The target is a GP-PDE domain-containing protein from an Actinomycetes bacterium, possibly a single domain of it: MLDWRAPVLENARKASELGLQAIHPHFLTVDQAVMDQAHAWGLAVNVWTVNKAEDINSMLDMGADTIITDDPALGLQELAKRS

The starting binder is a nanobody (VHH): QVQLVESGGGLVQAGGSLRLSCAASGRTSSILLMGWFRQAQGKEREFVATINLSIGTLYYTNSVKGRFTISRDDATNTVYLQMNSLKPEDTAIYYCAALEPHDYMRYDDPGDYNYWGQGTQVTVSS

In silico complex, binder last:
Amino acid sequence: MLDWRAPVLENARKASELGLQAIHPHFLTVDQAVMDQAHAWGLAVNVWTVNKAEDINSMLDMGADTIITDDPALGLQELAKRS
Amino acid sequence: QVQLVESGGGLVQAGGSLRLSCAASGRTSSILLMGWFRQAQGKEREFVATINLSIGTLYYTNSVKGRFTISRDDATNTVYLQMNSLKPEDTAIYYCAALEPHDYMRYDDPGDYNYWGQGTQVTVSS
Repeated sequence: MLDWRAPVLENARKASELGLQAIHPHFLTVDQAVMDQAHAWGLAVNVWTVNKAEDINSMLDMGADTIITDDPALGLQELAKRS
Repeated sequence: QVQLVESGGGLVQAGGSLRLSCAASGRTSSILLMGWFRQAQGKEREFVATINLSIGTLYYTNSVKGRFTISRDDATNTVYLQMNSLKPEDTAIYYCAALEPHDYMRYDDPGDYNYWGQGTQVTVSS
């Protein structure tokens, strides 16, 4: 069984070494450990493509910096509920 | 190539329980999601539940939340669907499915899953 977090973490490490500002992983490959490590390396985490309210809230709870979605109205609605 | 074999279907009275199993073999290390879809007669195949084998997250369609539980046994590459409090509307052919990661993958879209079992019939009588 491959750990699909490992390629995301390797890409994050390389992005940090190159001085990049963010990574853009698919949300199904990100858990709290990946989020925390990317942030510790000074990277924003912009996840895609998140189209259901419960998944949007899960990614925001983990600390995702941007939610990339096919339903921007839903995304704004869920963000408004969290203020 | 990945082969999926379902078992555990059958006839049960409403309110009863069944446990479905799906054993995966072949190049299973490439699979991100493994789960269940169902197709009632005259209807389209619909999402039931899936498990993210990498991070452990469980996903369910709303109509089965609280009644169905998906789980896995990594030692045997097997995924289970425990179905409790069964209703006649749960009657369907249940398909095991597996998804390899790709761009734009959606966990609830059968078109995004690469491998499928042959299906097992679940019939819930009233």

Residues are numbered sequentially along each chain, not by an antibody scheme. Every structure and outcome here is a computed prediction, and none has been checked in an experiment.

The site consists mostly of loops. At one end, the nanobody's CDR1 and CDR2, along with P101 of CDR3, gather around the target's N-terminal stretch, M1 to R5, which includes the large aromatic W4. In the middle, CDR2 and CDR3 meet the target loop from H26 to D31. The other end is charged, with target K52, E54 and D55 facing binder D108, framework K65 and Y107, respectively. Each mutant is made from, and compared with, the best design so far, called the reference.

The first mutant, P101->F + D103->E, ranks worse than the starting design. Both changes are in CDR3. Phenylalanine keeps proline's contact with target W4 and also reaches target T29, while the longer glutamate rests against target W48, which aspartate only grazed. The added contacts do not explain the decline, though losing proline's backbone restraint may play a part.

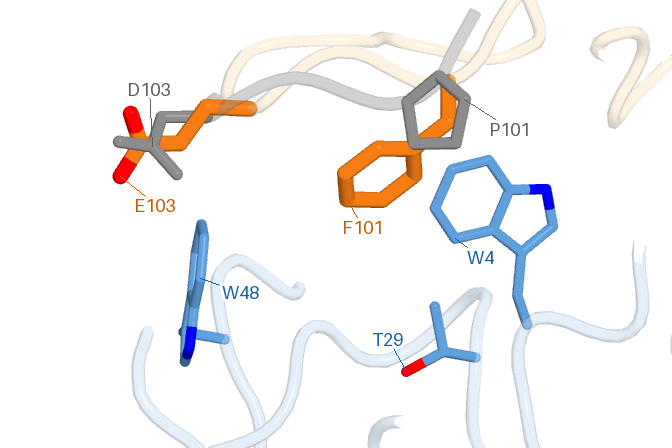
P101->F + D103->E beside target W4, T29 and W48, with old side chains in gray, new ones in orange and target residues in blue. In every panel, a dashed line is a polar contact in that particular model; the text follows the consensus of the predictions, so the two can differ.

L33->F + Y107->R ranks far worse. In the reference, L33 of CDR1 only brushes target L28, whereas Y107 of CDR3 lies against target F27, K52 and D55 and hydrogen-bonds to the last of these. The mutant cannot be placed reliably on the target. Trading an aromatic ring for a positive charge beside a lysine is a plausible cause, but the extra bulk at position 33 could also matter.

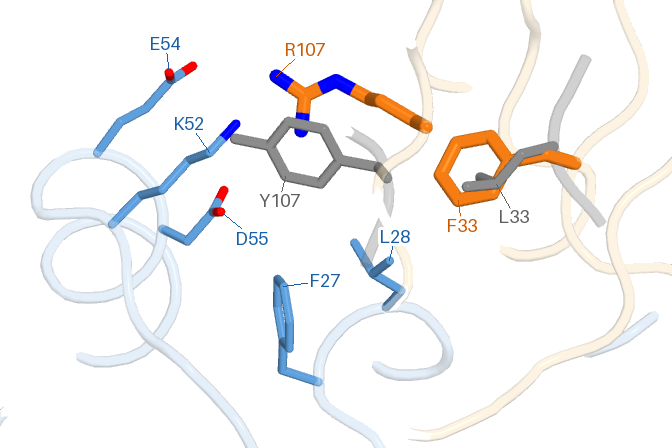
Y107->R + L33->F with target F27, L28, K52, E54 and D55.

S29->G + Y107->L is expected to be a much weaker binder, and its position on the target is uncertain. S29 in CDR1 makes a backbone-to-backbone hydrogen bond with target L2, which glycine could in principle keep, although it would loosen the loop. Leucine at 107 stays hydrophobic but has neither tyrosine's flat ring nor a hydroxyl to offer target D55.

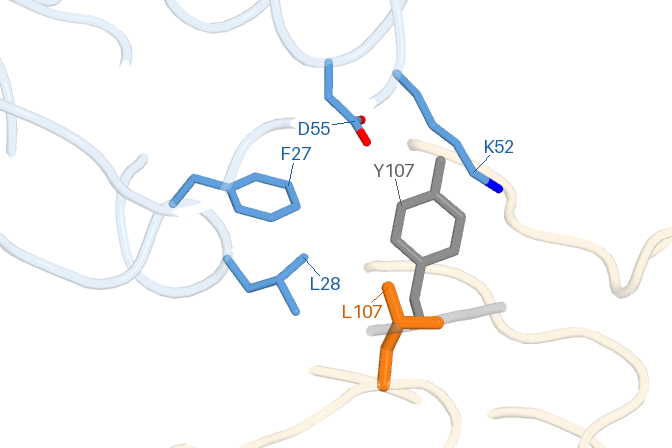
Y107->L with target F27, L28, K52 and D55.

With S54->G + M105->I, the design ranks far worse. S54 in CDR2 hydrogen-bonds to target D3 and the backbone of target W4, and M105 in CDR3 lies across target H26 and L28. Glycine removes the serine side chain, and isoleucine replaces a flexible chain with a branched one. No dependable complex emerges to show which matters more.

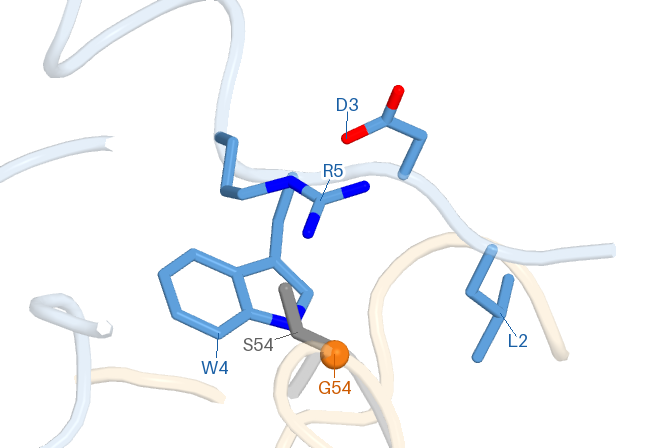
S54->G beside target L2, D3, W4 and R5.

P101->H + D108->R also ranks far worse, with no settled binding mode. In the reference, D108 of CDR3 forms a salt bridge with target K52. Arginine reverses that charge and probably turns attraction into repulsion, while histidine removes the proline ring that sat on target W4.

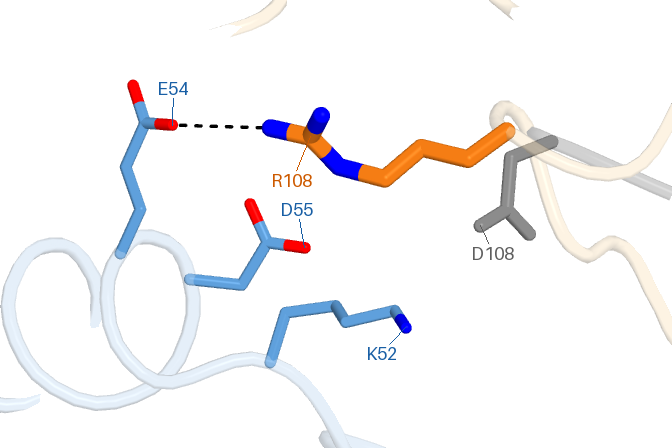
D108->R with target K52, E54 and D55.

I55->V + P101->R is expected to bind more weakly. The smaller valine in CDR2 still touches target R5 and D31. Arginine keeps the contact with target W4 and adds target T29, and binder N77 now meets target M1. Once again, a mutant lacking the proline touches more of the target without benefiting.

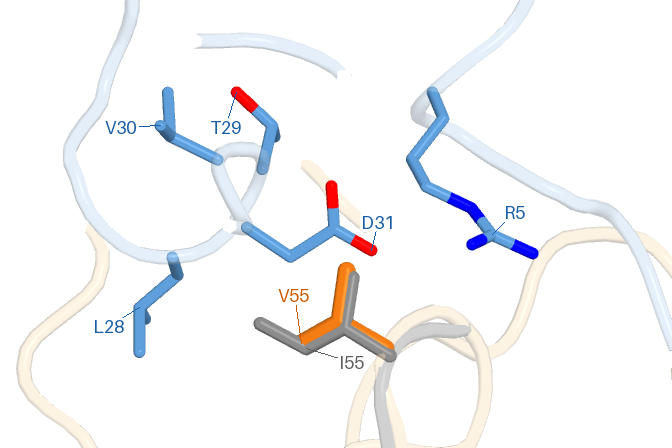
I55->V with target R5 and L28 to D31.

The pair L33->V + Y104->F ranks worse. Valine, like leucine, only skims target L28. In CDR3, Y104 rested on target W48, but phenylalanine, which lacks the hydroxyl, hardly reaches it, and binder Y107 loses its contact with target K52. Looser CDR3 packing may account for the result.

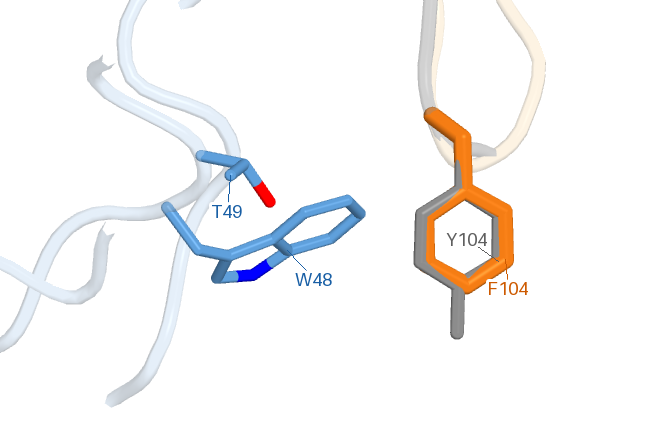
Y104->F near target W48 and T49.

A much weaker binder is predicted for L32->E + I55->M. L32 of CDR1 normally sits against target W4, and I55 against target R5 and D31. The mutant has no reliable placement, so the cause can only be inferred: a charged glutamate probably suits the tryptophan ring poorly, and methionine may not fill the space as branched isoleucine does.

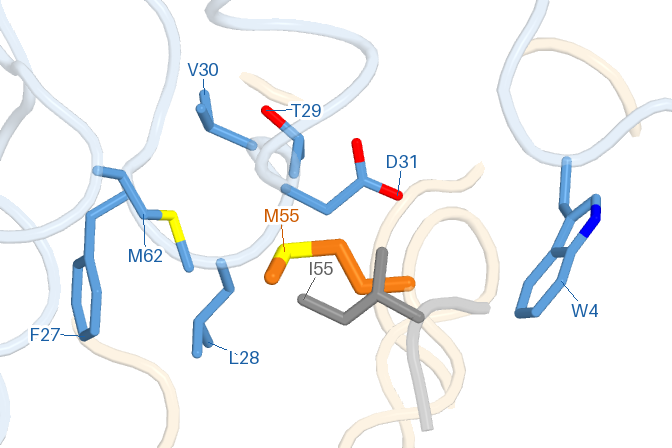
I55->M with target W4, F27 to D31 and M62.

L99->A + P110->A ranks far worse. Neither CDR3 residue has a consistent contact with the target in the reference, yet the mutant yields no well-defined complex. One or both may support the loop shape that presents Y107 and D108.

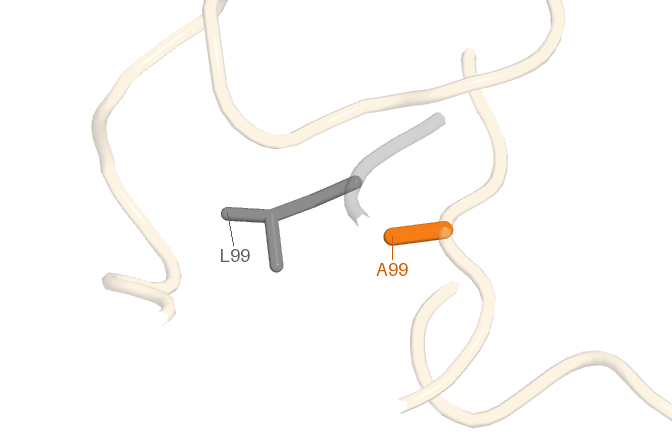
L99->A, with no target residue near enough to be drawn.

P101->L + Y107->S is expected to bind much more weakly, and it too cannot be positioned with confidence. Serine retains a hydroxyl but is probably too short to span target F27, K52 and D55 as tyrosine does. Leucine could offer target W4 a hydrophobic surface, though without proline's rigidity.

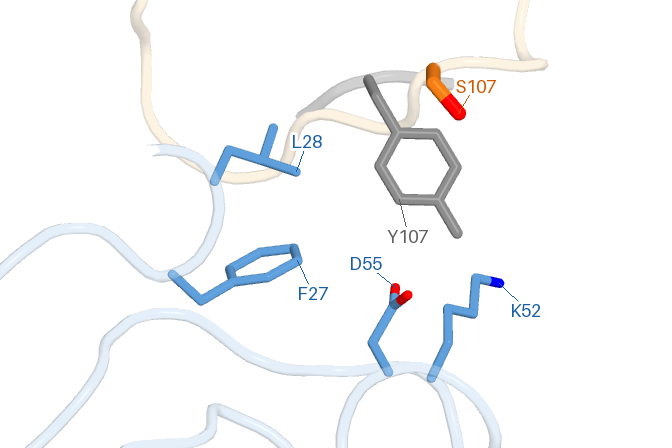
Y107->S with target F27, L28, K52 and D55.

S29->N + I31->L ranks far better and becomes the reference. The direct contacts of these CDR1 residues change little. Asparagine keeps the backbone hydrogen bond with target L2, and leucine grazes target M1 as well as the target W4 that isoleucine brushed.

More happens nearby. Binder S30 gains a backbone hydrogen bond to target W4, binder S54 gains one to target R5 while giving up its packing against target W4, and binder I55 reaches target T29. The pair may help CDR1 and CDR2 settle along the target's N-terminal stretch, but neither change can be credited alone.

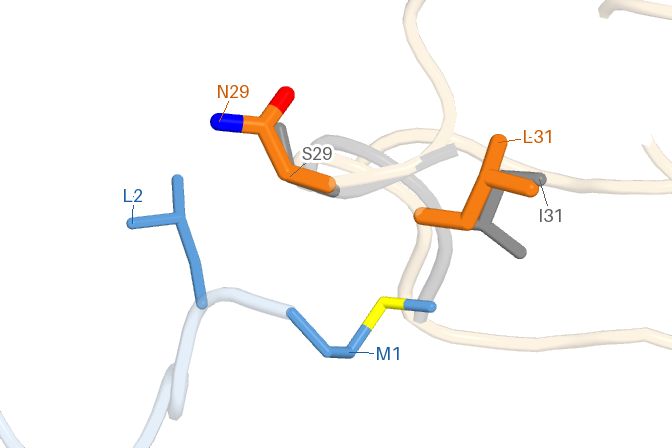
S29->N + I31->L beside target M1 and L2.

On this new background, S54->T + Y104->S is expected to be a stronger binder, and both changes are carried forward. Serine 54 made hydrogen bonds with target W4 and R5, whereas threonine, with its extra methyl group, fits against target D3 and R5. Y104 was by now only grazing target W48, and serine there makes no lasting contact. Snugger packing at 54 could explain the gain, as could shedding a large, little-used ring at 104.

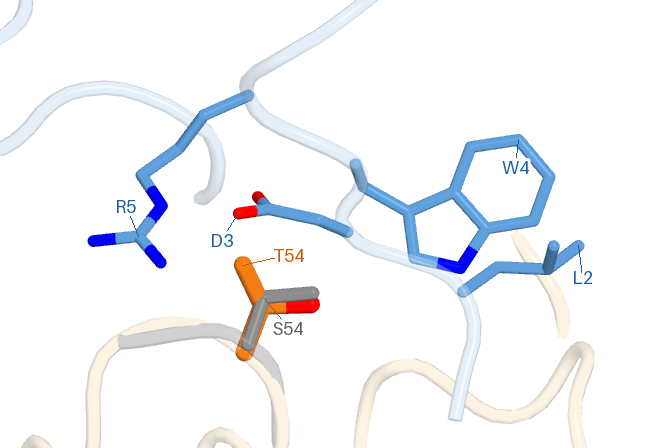
S54->T beside target L2, D3, W4 and R5.

N29->Q + Y107->W ranks worse than the updated reference. Glutamine preserves the backbone bond with target L2 and adds contact with target M1. Tryptophan still lies against target F27 and K52 and hydrogen-bonds to target D55, but no longer packs against that aspartate. Binder Y59 now touches and hydrogen-bonds to it, while binder D108 loses its packing against target K52. The larger ring seems to do much of tyrosine's job, perhaps at the cost of shifting its neighbors.

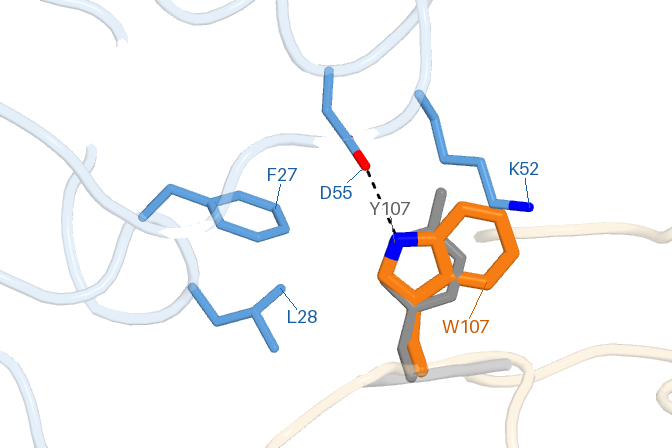
Y107->W with target F27, L28, K52 and D55.

For I55->L + Y107->N, the ranking is far worse. Leucine meets the same target residues as isoleucine: R5, T29, V30 and D31. Asparagine, however, gives up target F27, K52 and D55 and touches target L28 instead. A new hydrogen bond from binder T54 to the backbone of target W4 does not compensate. The contacts point to the lost tyrosine as the likelier cause.

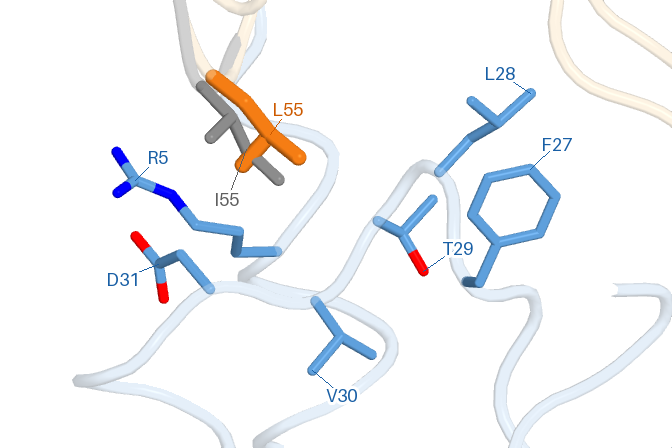
I55->L with target R5 and F27 to D31.

P101->W + R106->T is expected to be a much weaker binder. Tryptophan sits on target W4 as proline did, position 106 in CDR3 has no consistent contact before or after, and binder M105 gains contact with target L28. Nothing in these contacts accounts for so large a drop, which may instead reflect a less favorable loop conformation.

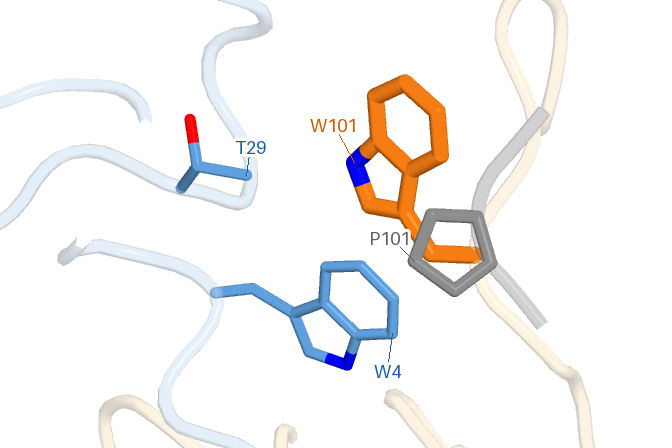
P101->W beside target W4 and T29.

D103->N + D108->N ranks worse. Both changes remove a negative charge while roughly preserving shape. Position 103 still only skims target W48, but N108 loses the salt bridge with target K52 and scarcely reaches it, and binder Y107 loses contact with that lysine too. This suggests that the charge at 108 helps hold this end of the interface together.

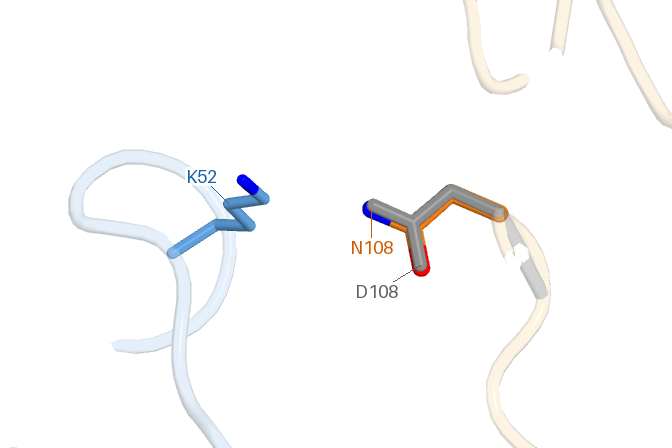
D108->N beside target K52.

Weaker binding is predicted for S30->D + L31->P. In CDR1, aspartate keeps serine's backbone hydrogen bond to target W4 and adds packing against target L2 and W4. Proline still grazes that tryptophan but loses leucine's light touch on target M1, and binder D108 no longer packs against target K52. A charge beside hydrophobic residues, or a proline constraining this loop, may outweigh the added contact.

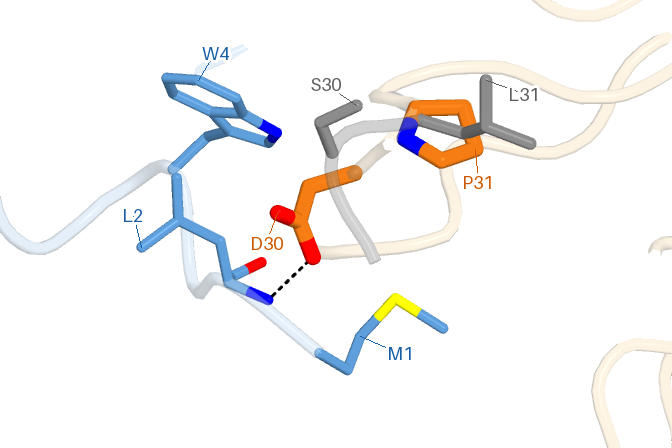
S30->D + L31->P with target M1, L2 and W4.

The best design overall carries S29->N + I31->L + S54->T + Y104->S. It ranks far better than the start, and its interface is predicted with confidence: QVQLVESGGGLVQAGGSLRLSCAASGRTNSLLLMGWFRQAQGKEREFVATINLTIGTLYYTNSVKGRFTISRDDATNTVYLQMNSLKPEDTAIYYCAALEPHDSMRYDDPGDYNYWGQGTQVTVSS

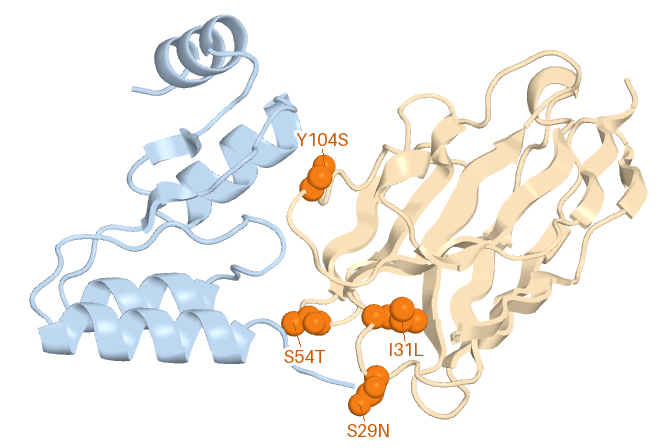
The whole final complex, with the target in pale blue, the binder in pale orange and the side chains that differ from the start as orange spheres.

Because every mutant carries a pair of changes, lessons about single positions remain inferences. At the charged end of the site, the predictions favor tyrosine at binder position 107, packed against target F27 and K52 and hydrogen-bonded to target D55. They also favor a negative charge at 108 for target K52. Binder K65 pairs with target E54, though no mutant tests it.

Around target W4, the favored binder offers nonpolar L32 and P101, backbone hydrogen bonds from N29 and S30 with leucine beside them at 31, and a compact threonine at 54 against target D3 and R5. Across the middle loop, it keeps a branched hydrophobic residue at 55, N52 and Y59 on target L28, and M105 on target H26. Position 104 can be small.

The predictions argue against nonaromatic residues at 107, a neutral or positive residue at 108, a charge at 32, larger replacements for P101, and trimming L99 and P110 together. Extra contacts alone are a poor guide on this target, where the favored design keeps its CDR3 anchors and makes modest changes to CDR1 and CDR2.